The site on Doc (death on curing), a toxin from Xanthomonadales, posed a problem of mixed chemistry. Its largely helical surface set leucines and valines beside arginines, glutamines, histidines and an aspartate, so an antibody had to cover hydrophobic patches without leaving polar groups buried and unpaired.

Target: MKIRYTRSAQQDLRDLLHYGLAHWPGTAVAFVTQLRARLESTLTQHPRAGRKGREKGTREFVLAGTRHIVVYLPPSESNPDVIVVRVLHGAQQWPEQTEEA

Starting antibody Fv: VH: EVQLLESGGGVVQPGGSLRLSCAASGFTVSDSSMNWVRQAPGRGLEWVSAIDFILGFTYYADSVKGRFTISRDNSKNTLYLQMNSLRAEDTAVYYCAKNTWVSVNGLLTEVIEYWGQGTLVTVSS VL: DIVMTQSPLSLPVTPGEPASISCRSSQSLVRYKGINFLDWYLQKPGQSPQLLIYLASSRFSGVPDRFSGSGSGTDFTLKISRVEAEDVGVYYCMQSYNYPLTFGQGTRLEIK

Structure prediction before any mutation:
Amino acid sequence: MKIRYTRSAQQDLRDLLHYGLAHWPGTAVAFVTQLRARLESTLTQHPRAGRKGREKGTREFVLAGTRHIVVYLPPSESNPDVIVVRVLHGAQQWPEQTEEA
Amino acid sequence: EVQLLESGGGVVQPGGSLRLSCAASGFTVSDSSMNWVRQAPGRGLEWVSAIDFILGFTYYADSVKGRFTISRDNSKNTLYLQMNSLRAEDTAVYYCAKNTWVSVNGLLTEVIEYWGQGTLVTVSS
Amino acid sequence: DIVMTQSPLSLPVTPGEPASISCRSSQSLVRYKGINFLDWYLQKPGQSPQLLIYLASSRFSGVPDRFSGSGSGTDFTLKISRVEAEDVGVYYCMQSYNYPLTFGQGTRLEIK
Repeated sequence: MKIRYTRSAQQDLRDLLHYGLAHWPGTAVAFVTQLRARLESTLTQHPRAGRKGREKGTREFVLAGTRHIVVYLPPSESNPDVIVVRVLHGAQQWPEQTEEA
Repeated sequence: EVQLLESGGGVVQPGGSLRLSCAASGFTVSDSSMNWVRQAPGRGLEWVSAIDFILGFTYYADSVKGRFTISRDNSKNTLYLQMNSLRAEDTAVYYCAKNTWVSVNGLLTEVIEYWGQGTLVTVSS
Repeated sequence: DIVMTQSPLSLPVTPGEPASISCRSSQSLVRYKGINFLDWYLQKPGQSPQLLIYLASSRFSGVPDRFSGSGSGTDFTLKISRVEAEDVGVYYCMQSYNYPLTFGQGTRLEIK
């Protein structure tokens, strides 16, 4: 079983890194690196532990000790891998809906 | 002074394999995102692959996905491109390229700044 | 994948005259509320590419001020206010918005 990332999830992590480098340059690299390591460890050990996600077929969990929500597709008969769909900060709206949306 | 020196180009038959190397100096390869960009004779630039500095993600153009693998060896300060199942359309000069950080309106982001001289790969029967 | 379209593909220019190169993307390149992820490169004859303009309008270090970039969203322009002989080569736009990164077809600038 491998942990794979959609293009959107990869971009979420790059956005977080760029934000962190601009605001917390001394800790940003370590924070993002540790965040990725912890989400992969959680999904490797407990691939179905998250709650049912808002999007069809997804599951969600809050990464312990953070405000980050991991949205993922659990393993299935057709695909043994976990697919991370998004890595969101708790203040972000998911799905991408606003008051004017 | 940043320098990038590609090597490992040559003539290879279709279906063959080749490994390109990019020896870096003036920086550590693990401290920067790096790219492979190719240019077929008489043609435009085509981005091929990148490796992300911090996140370790690798990225590939659809035309090479599954056949090419980007990697780096920190002990040799070298970037690699393993090319398998080569096709005639892979014939090109391959450039190694290094990103640098730039800042605009409070955003810190990356651009491709440094380019090697290129190494020619010819895939012909 | 984001398709980048340049025009013209060939641009003969009299020395001292202005030149303008257009680049269009198949989707918006805007992220972070107004940052355009579009870069311009020049490849002089027999040389590797060199960065000219980044993020649509920022001139890279050492690039003469006769080069300028403008545009937003999907439409971008590189301008050379007075073309010099050293400006000959092929100009590429590239989007840095999403992987895979993609280049335009190139614009060959020639002195006529």

All structures and binding changes described here came from computational prediction, not from laboratory measurement. Residues are numbered sequentially along each chain, without an antibody numbering scheme.

## Variant 1: four substitutions across three loops

Heavy-chain I54V/F57W/G106D with light-chain P100I underperformed the starting design in silico. Heavy-chain F57 had nestled among target Y5, Q10, L13 and R36, and I54 had rested against target L17 and V29, while the other two positions made only glancing contact. The variant could not be placed reliably, so no single substitution could be blamed.

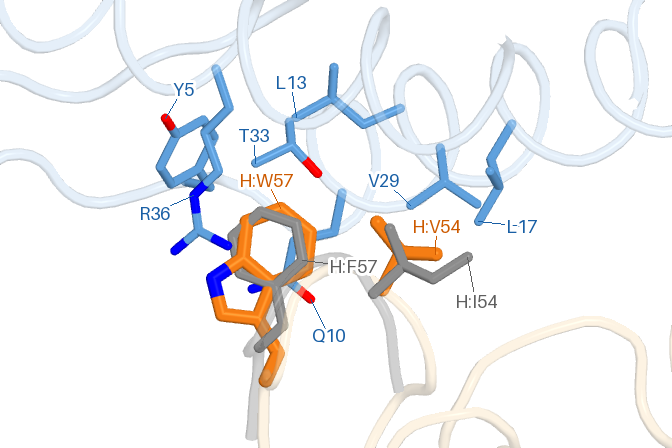
Heavy-chain F57W and I54V near target Y5, Q10, L13, L17, V29 and R36, with old side chains gray, new ones orange and target residues blue. Throughout, dashed lines are the polar contacts of just the one model drawn; the text follows the consensus of the predictions, so the two can differ.

## Variant 2: heavy-chain position 56

Heavy-chain G56K was expected to help and was carried forward. Like the glycine, the lysine only grazed target R36, so its own contacts did not explain the gain. Elsewhere, heavy-chain L107 and T109 replaced W101 at target H18, and light-chain R31 formed a salt bridge with target D15, suggesting an indirect effect on how the antibody sat.

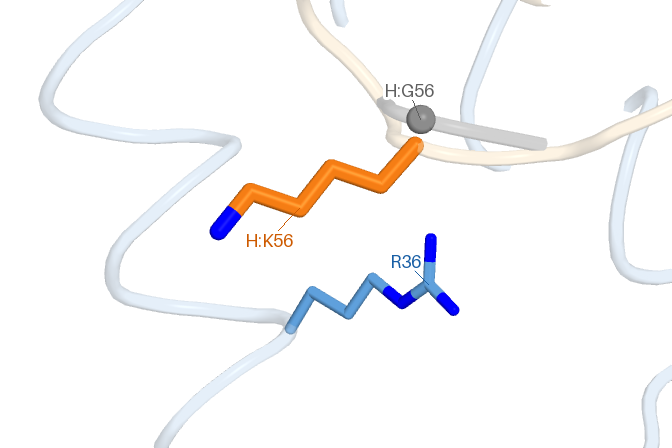
Heavy-chain G56K beside target R36.

## Variant 3: the light-chain tyrosines

Light-chain Y32S/Y97K/N98K/Y99V outperformed the best design so far in silico, and all four substitutions were kept. The serine gave up the tyrosine's hydrogen bonds to target D15 and H18, while light-chain R31 settled against that histidine. In CDR-L3, the K97 backbone hydrogen-bonded to target Q11 and R14, and that glutamine also met the K98 side chain and V99 backbone. These bonds may have reflected a better-seated loop, though the substitutions could not be credited separately.

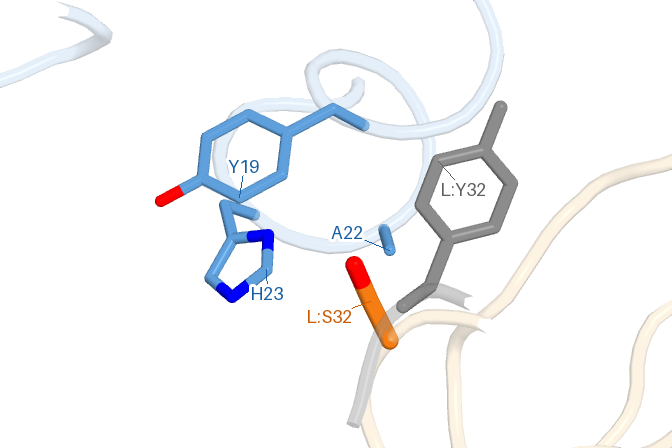
Light-chain Y32S near target Y19, A22 and H23, with the old binder laid onto the new pose.

## Variant 4: heavy-chain position 54

Heavy-chain I54V alone made no appreciable difference in silico and was not kept. Valine, one carbon shorter but still branched and hydrophobic, reached target L17 and V29 just as isoleucine had. The extra carbon appeared dispensable.

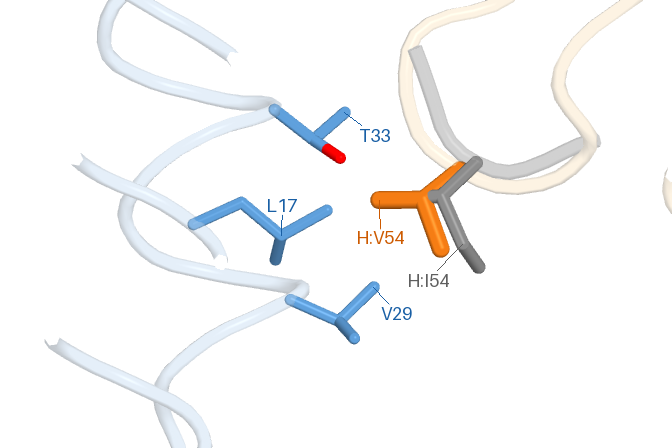
Heavy-chain I54V near target L17, V29 and T33.

## Variant 5: two substitutions in each chain

Heavy-chain F57T/L107R with light-chain R31H/K98Y was expected to hurt badly. It removed the heavy-chain ring lying between target Y5 and R36 and the light-chain arginine paired with target D15, and altered the partners of target A22 and Q11. No dependable complex emerged to show which loss mattered.

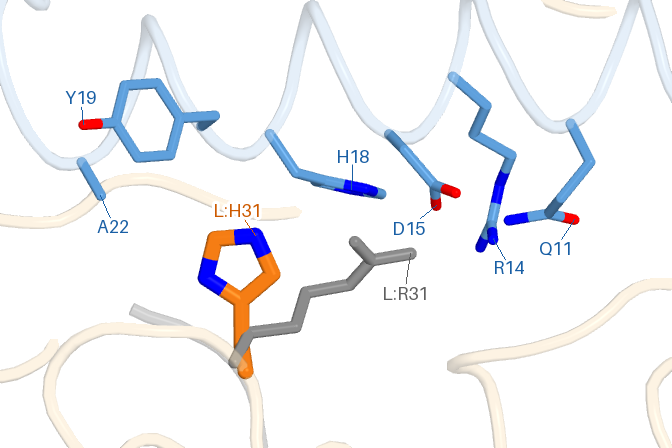
Light-chain R31H near target R14, D15 and H18, with the variant laid onto the earlier design's pose.

## Variant 6: CDR-L1 and CDR-L3

Light-chain R31K/S32P/K98Q/V99Y underperformed by a wide margin in silico. The new lysine preserved the salt bridge to target D15, and the proline leaned on target Y19. Target Q11, however, lost its close contact with light-chain position 98 and its backbone hydrogen bond from position 99. A looser hold on that glutamine was one plausible cause.

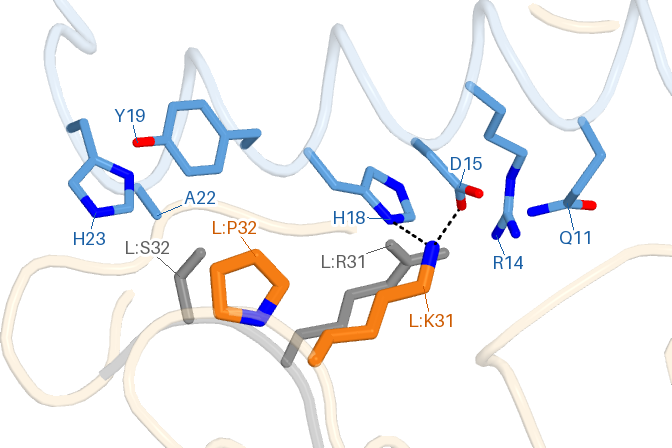
Light-chain R31K and S32P near target D15, H18 and Y19.

## Variant 7: four hydrophobic exchanges

Heavy-chain L107I with light-chain V30L/F60A/L101F was expected to help and became the best design so far. Light-chain F101 lay against target R14, which the leucine had scarcely reached, and heavy-chain Y59 joined it there. Aromatic faces suit arginine's flat, charged end, making this an attractive but untested explanation. Heavy-chain I107 stayed on target A22, and light-chain positions 30 and 60 made no lasting contact.

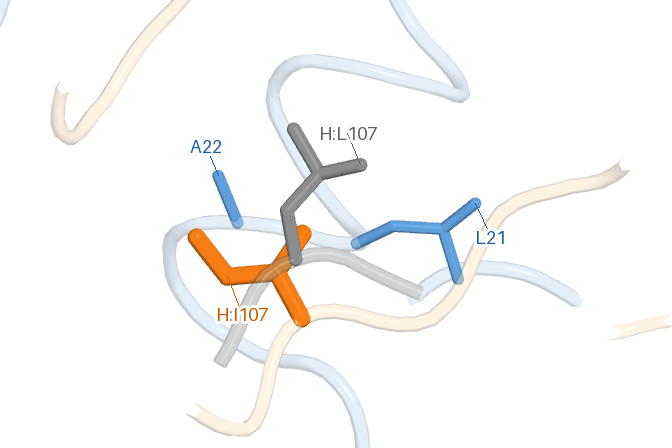
Heavy-chain L107I beside target L21 and A22.

## Variant 8: three aromatic positions and a threonine

In silico, heavy-chain T58A/Y59Q with light-chain F37Y/F101Y underperformed. Heavy-chain Q59 and light-chain Y101 hydrogen-bonded to target R14 in place of the earlier ring packing, and light-chain Y37 added a bond to target H18. Meanwhile, backbone bonds to target Q10 and R14 disappeared. The new polar contacts, including a salt bridge from heavy-chain D52 to target R14, apparently did not repay those losses.

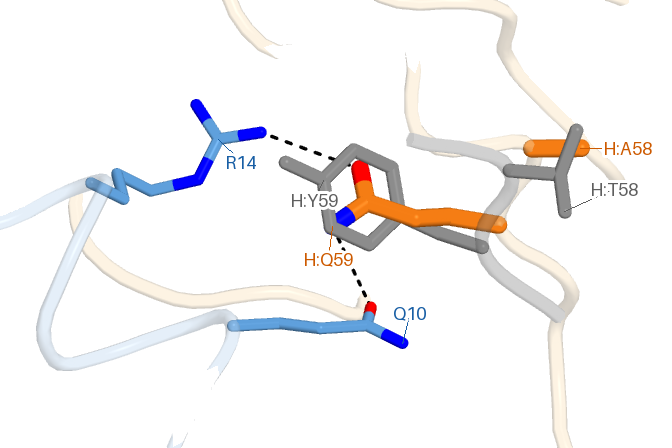
Heavy-chain Y59Q and T58A near target Q10 and R14.

## Variant 9: CDR-H2 and two light-chain loops

Heavy-chain L55Y/Y59T with light-chain S32V/P100E was expected to hurt severely. Heavy-chain Y55 still reached target L13 and L17 but no longer R14, and the short T59 largely let go of target Q10 and R14. Light-chain E100 formed no salt bridge with nearby target R7, and light-chain V32 stayed peripheral. Uncovering target R14 may again have contributed.

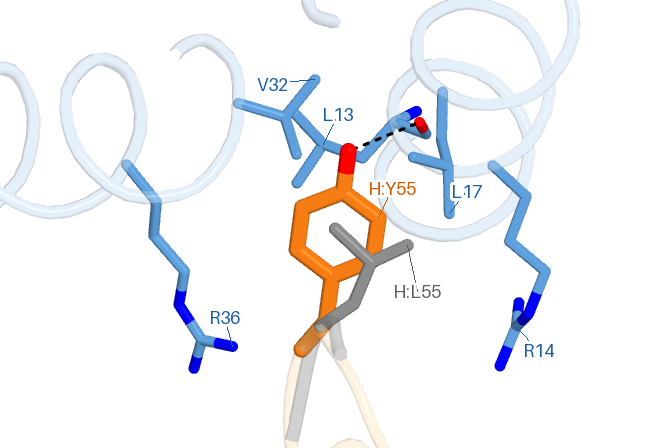
Heavy-chain L55Y among target L13, R14, L17, V32 and R36.

## Variant 10: light-chain position 31

On its own, light-chain R31S greatly underperformed in silico. The arginine had paired with target D15 and lain along H18, despite the like charge of target R14 nearby. With serine, no convincing binding mode was found. A long, positive side chain seemed important here, since serine offered neither reach nor charge.

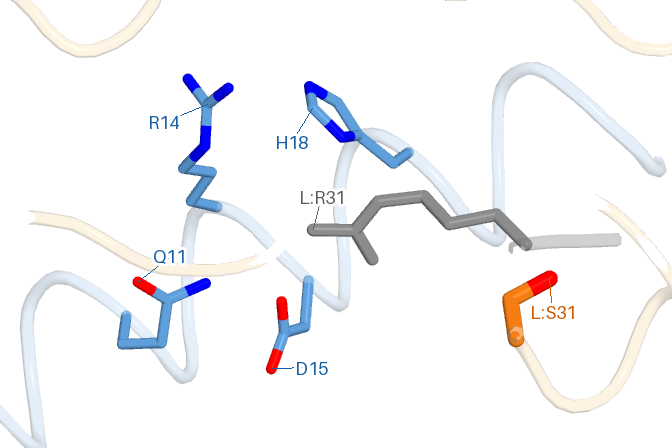
Light-chain R31S near target Q11, R14, D15 and H18.

## Variant 11: tyrosine at heavy-chain position 57

Heavy-chain F57Y was expected to hurt sharply. It added only a hydroxyl to the ring held by target Y5, Q10, L13 and R36, yet the antibody's placement became uncertain. That niche perhaps lacked either room or a hydrogen-bond partner for the extra oxygen.

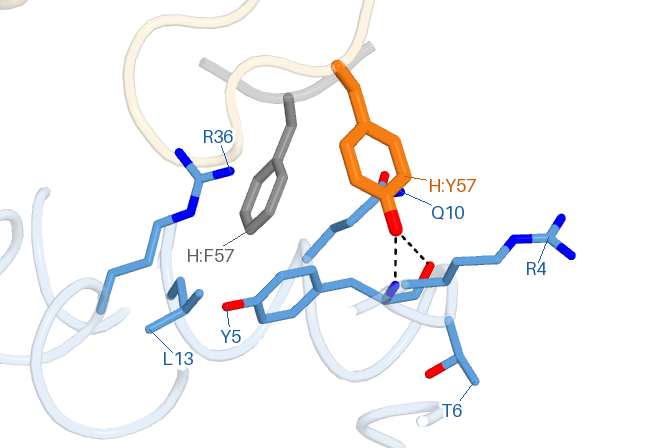
Heavy-chain F57Y among target Y5, Q10, L13 and R36.

## Variant 12: light-chain positions 31 and 96

Light-chain R31N/S96D underperformed heavily in silico. The neutral asparagine lost the arginine's contacts with target D15 and H18, and light-chain F37 also left that histidine. The aspartate kept the backbone bond to target R14 without adding a salt bridge. Given the result for light-chain R31S, losing the arginine was the likelier cause.

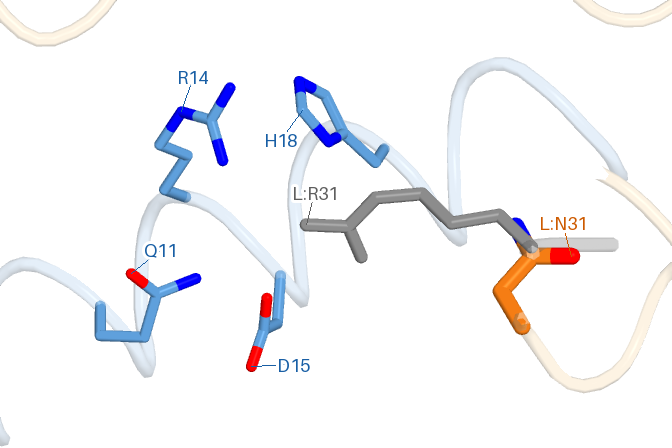
Light-chain R31N near target Q11, R14, D15 and H18.

## Variant 13: two smaller heavy-chain residues

Heavy-chain I54V/I107A outperformed the best design so far in silico and replaced it. The valine still met target L17 and V29, and the alanine still met A22. Next door, heavy-chain L108 gained both packing and a backbone-to-backbone hydrogen bond with target L21. Since I54V had been neutral in an earlier background, the alanine probably mattered more, perhaps by letting CDR-H3 approach the helix.

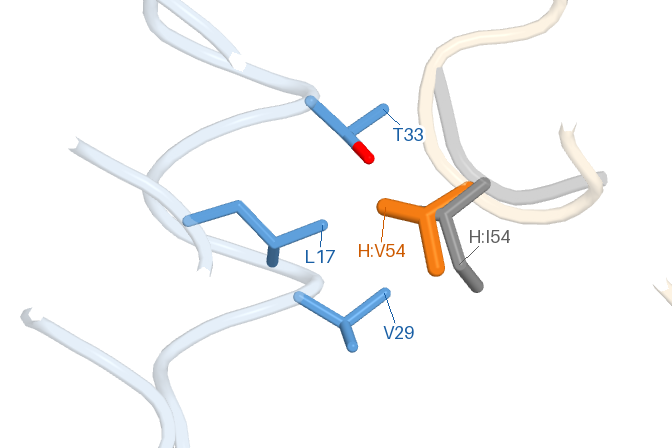
Heavy-chain I54V near target L17, V29 and T33.

## Variant 14: serine at heavy-chain position 57

Heavy-chain F57S was expected to hurt greatly and gave no trustworthy complex. A small polar side chain presumably could not fill the space among target Y5, Q10, L13 and R36. Together with the tyrosine result, this suggested a niche closely matched to phenylalanine.

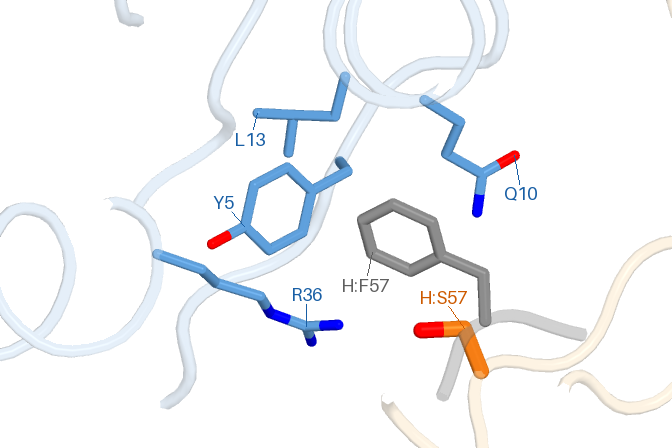
Heavy-chain F57S near target Y5, Q10, L13 and R36, with the variant laid onto the earlier design's pose.

## Variant 15: CDR-H2, CDR-H3 and CDR-L3

Heavy-chain L55G/Y59F/T109W with light-chain P100I drastically underperformed in silico. Glycine removed a side chain that had spanned target L13, R14 and L17, while tryptophan added bulk near target H18. Either could have been disruptive, but without a reliable structure the four effects remained inseparable.

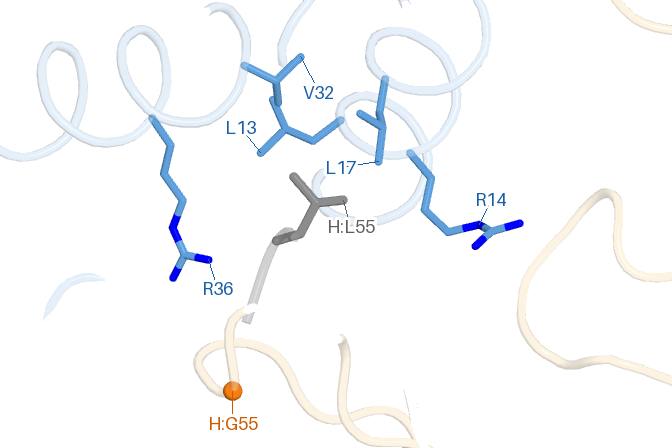
Heavy-chain L55G near target L13, R14 and L17, with the variant laid onto the earlier design's pose.

## Variant 16: CDR-H3 and three light-chain positions

Combining heavy-chain A107M with light-chain R31K/S32V/V99Y was expected to hurt. The lysine retained the salt bridge to target D15, and the methionine reached target H18. However, light-chain S32 had by now acquired a hydrogen bond to target H23, which valine could not make, and light-chain position 99 lost its backbone bond to target Q11. That second loss echoed variant 6, which shared R31K and V99Y, although neither was tested alone.

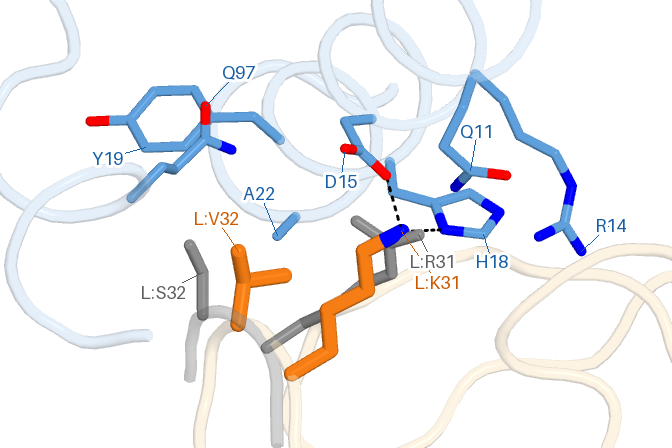
Light-chain R31K and S32V near target D15, H18, Y19 and A22.

## Variant 17: light-chain position 96

Light-chain S96N left predicted binding essentially unchanged and was not adopted. Both residues bonded to target R14 through the backbone, which probably explained the tolerance for this exchange.

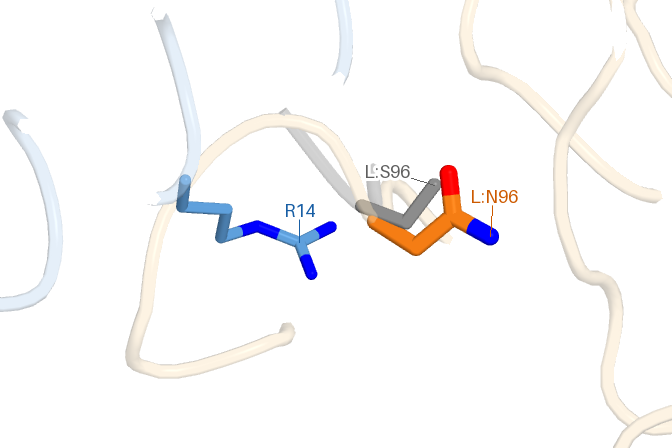
Light-chain S96N beside target R14.

## The resulting design

Variant 13 was the best overall and far outperformed the start in silico, with a confidently predicted interface. It carried heavy-chain I54V/G56K/L107A and light-chain V30L/Y32S/F60A/Y97K/N98K/Y99V/L101F.

Final design: VH: EVQLLESGGGVVQPGGSLRLSCAASGFTVSDSSMNWVRQAPGRGLEWVSAIDFVLKFTYYADSVKGRFTISRDNSKNTLYLQMNSLRAEDTAVYYCAKNTWVSVNGALTEVIEYWGQGTLVTVSS VL: DIVMTQSPLSLPVTPGEPASISCRSSQSLLRSKGINFLDWYLQKPGQSPQLLIYLASSRASGVPDRFSGSGSGTDFTLKISRVEAEDVGVYYCMQSKKVPFTFGQGTRLEIK

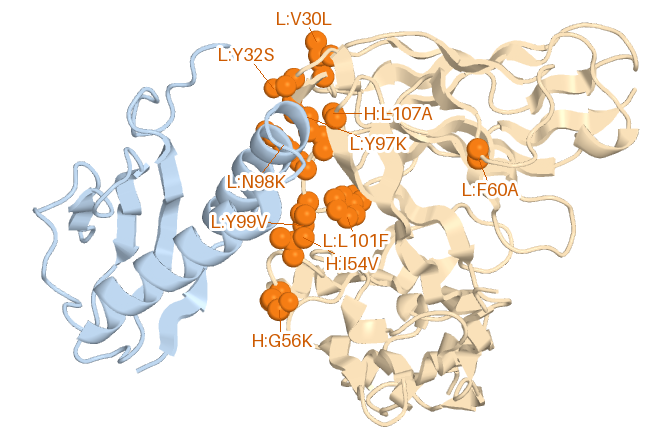
The whole final complex, with the target pale blue, the binder pale orange and side chains that differ from the start as orange spheres.

## What the predictions favored

The clearest preferences, each supported by single substitutions, were phenylalanine at heavy-chain 57, among target Y5, Q10, L13 and R36, and arginine at light-chain 31, against target D15 and H18. Aliphatic residues covered the hydrophobic stretch: valine or isoleucine at heavy-chain 54, leucine at 55, and a small residue at 107 beside the leucine at 108.

On the less direct evidence of combined substitutions, the predictions favored tyrosine at heavy-chain 59 against target Q10, phenylalanine at light-chain 101 against target R14, serine at light-chain 32 near target H23, and a CDR-L3 backbone able to hydrogen-bond to target Q11 and R14. Lysine at heavy-chain 56 was also favored, without an evident contact to account for it.

The predictions argued against replacing heavy-chain F57, even with tyrosine, or putting a short neutral residue in place of light-chain R31. They also disfavored combinations that gave up packing and backbone bonds around target Q11 and R14, even when new side-chain hydrogen bonds appeared in return.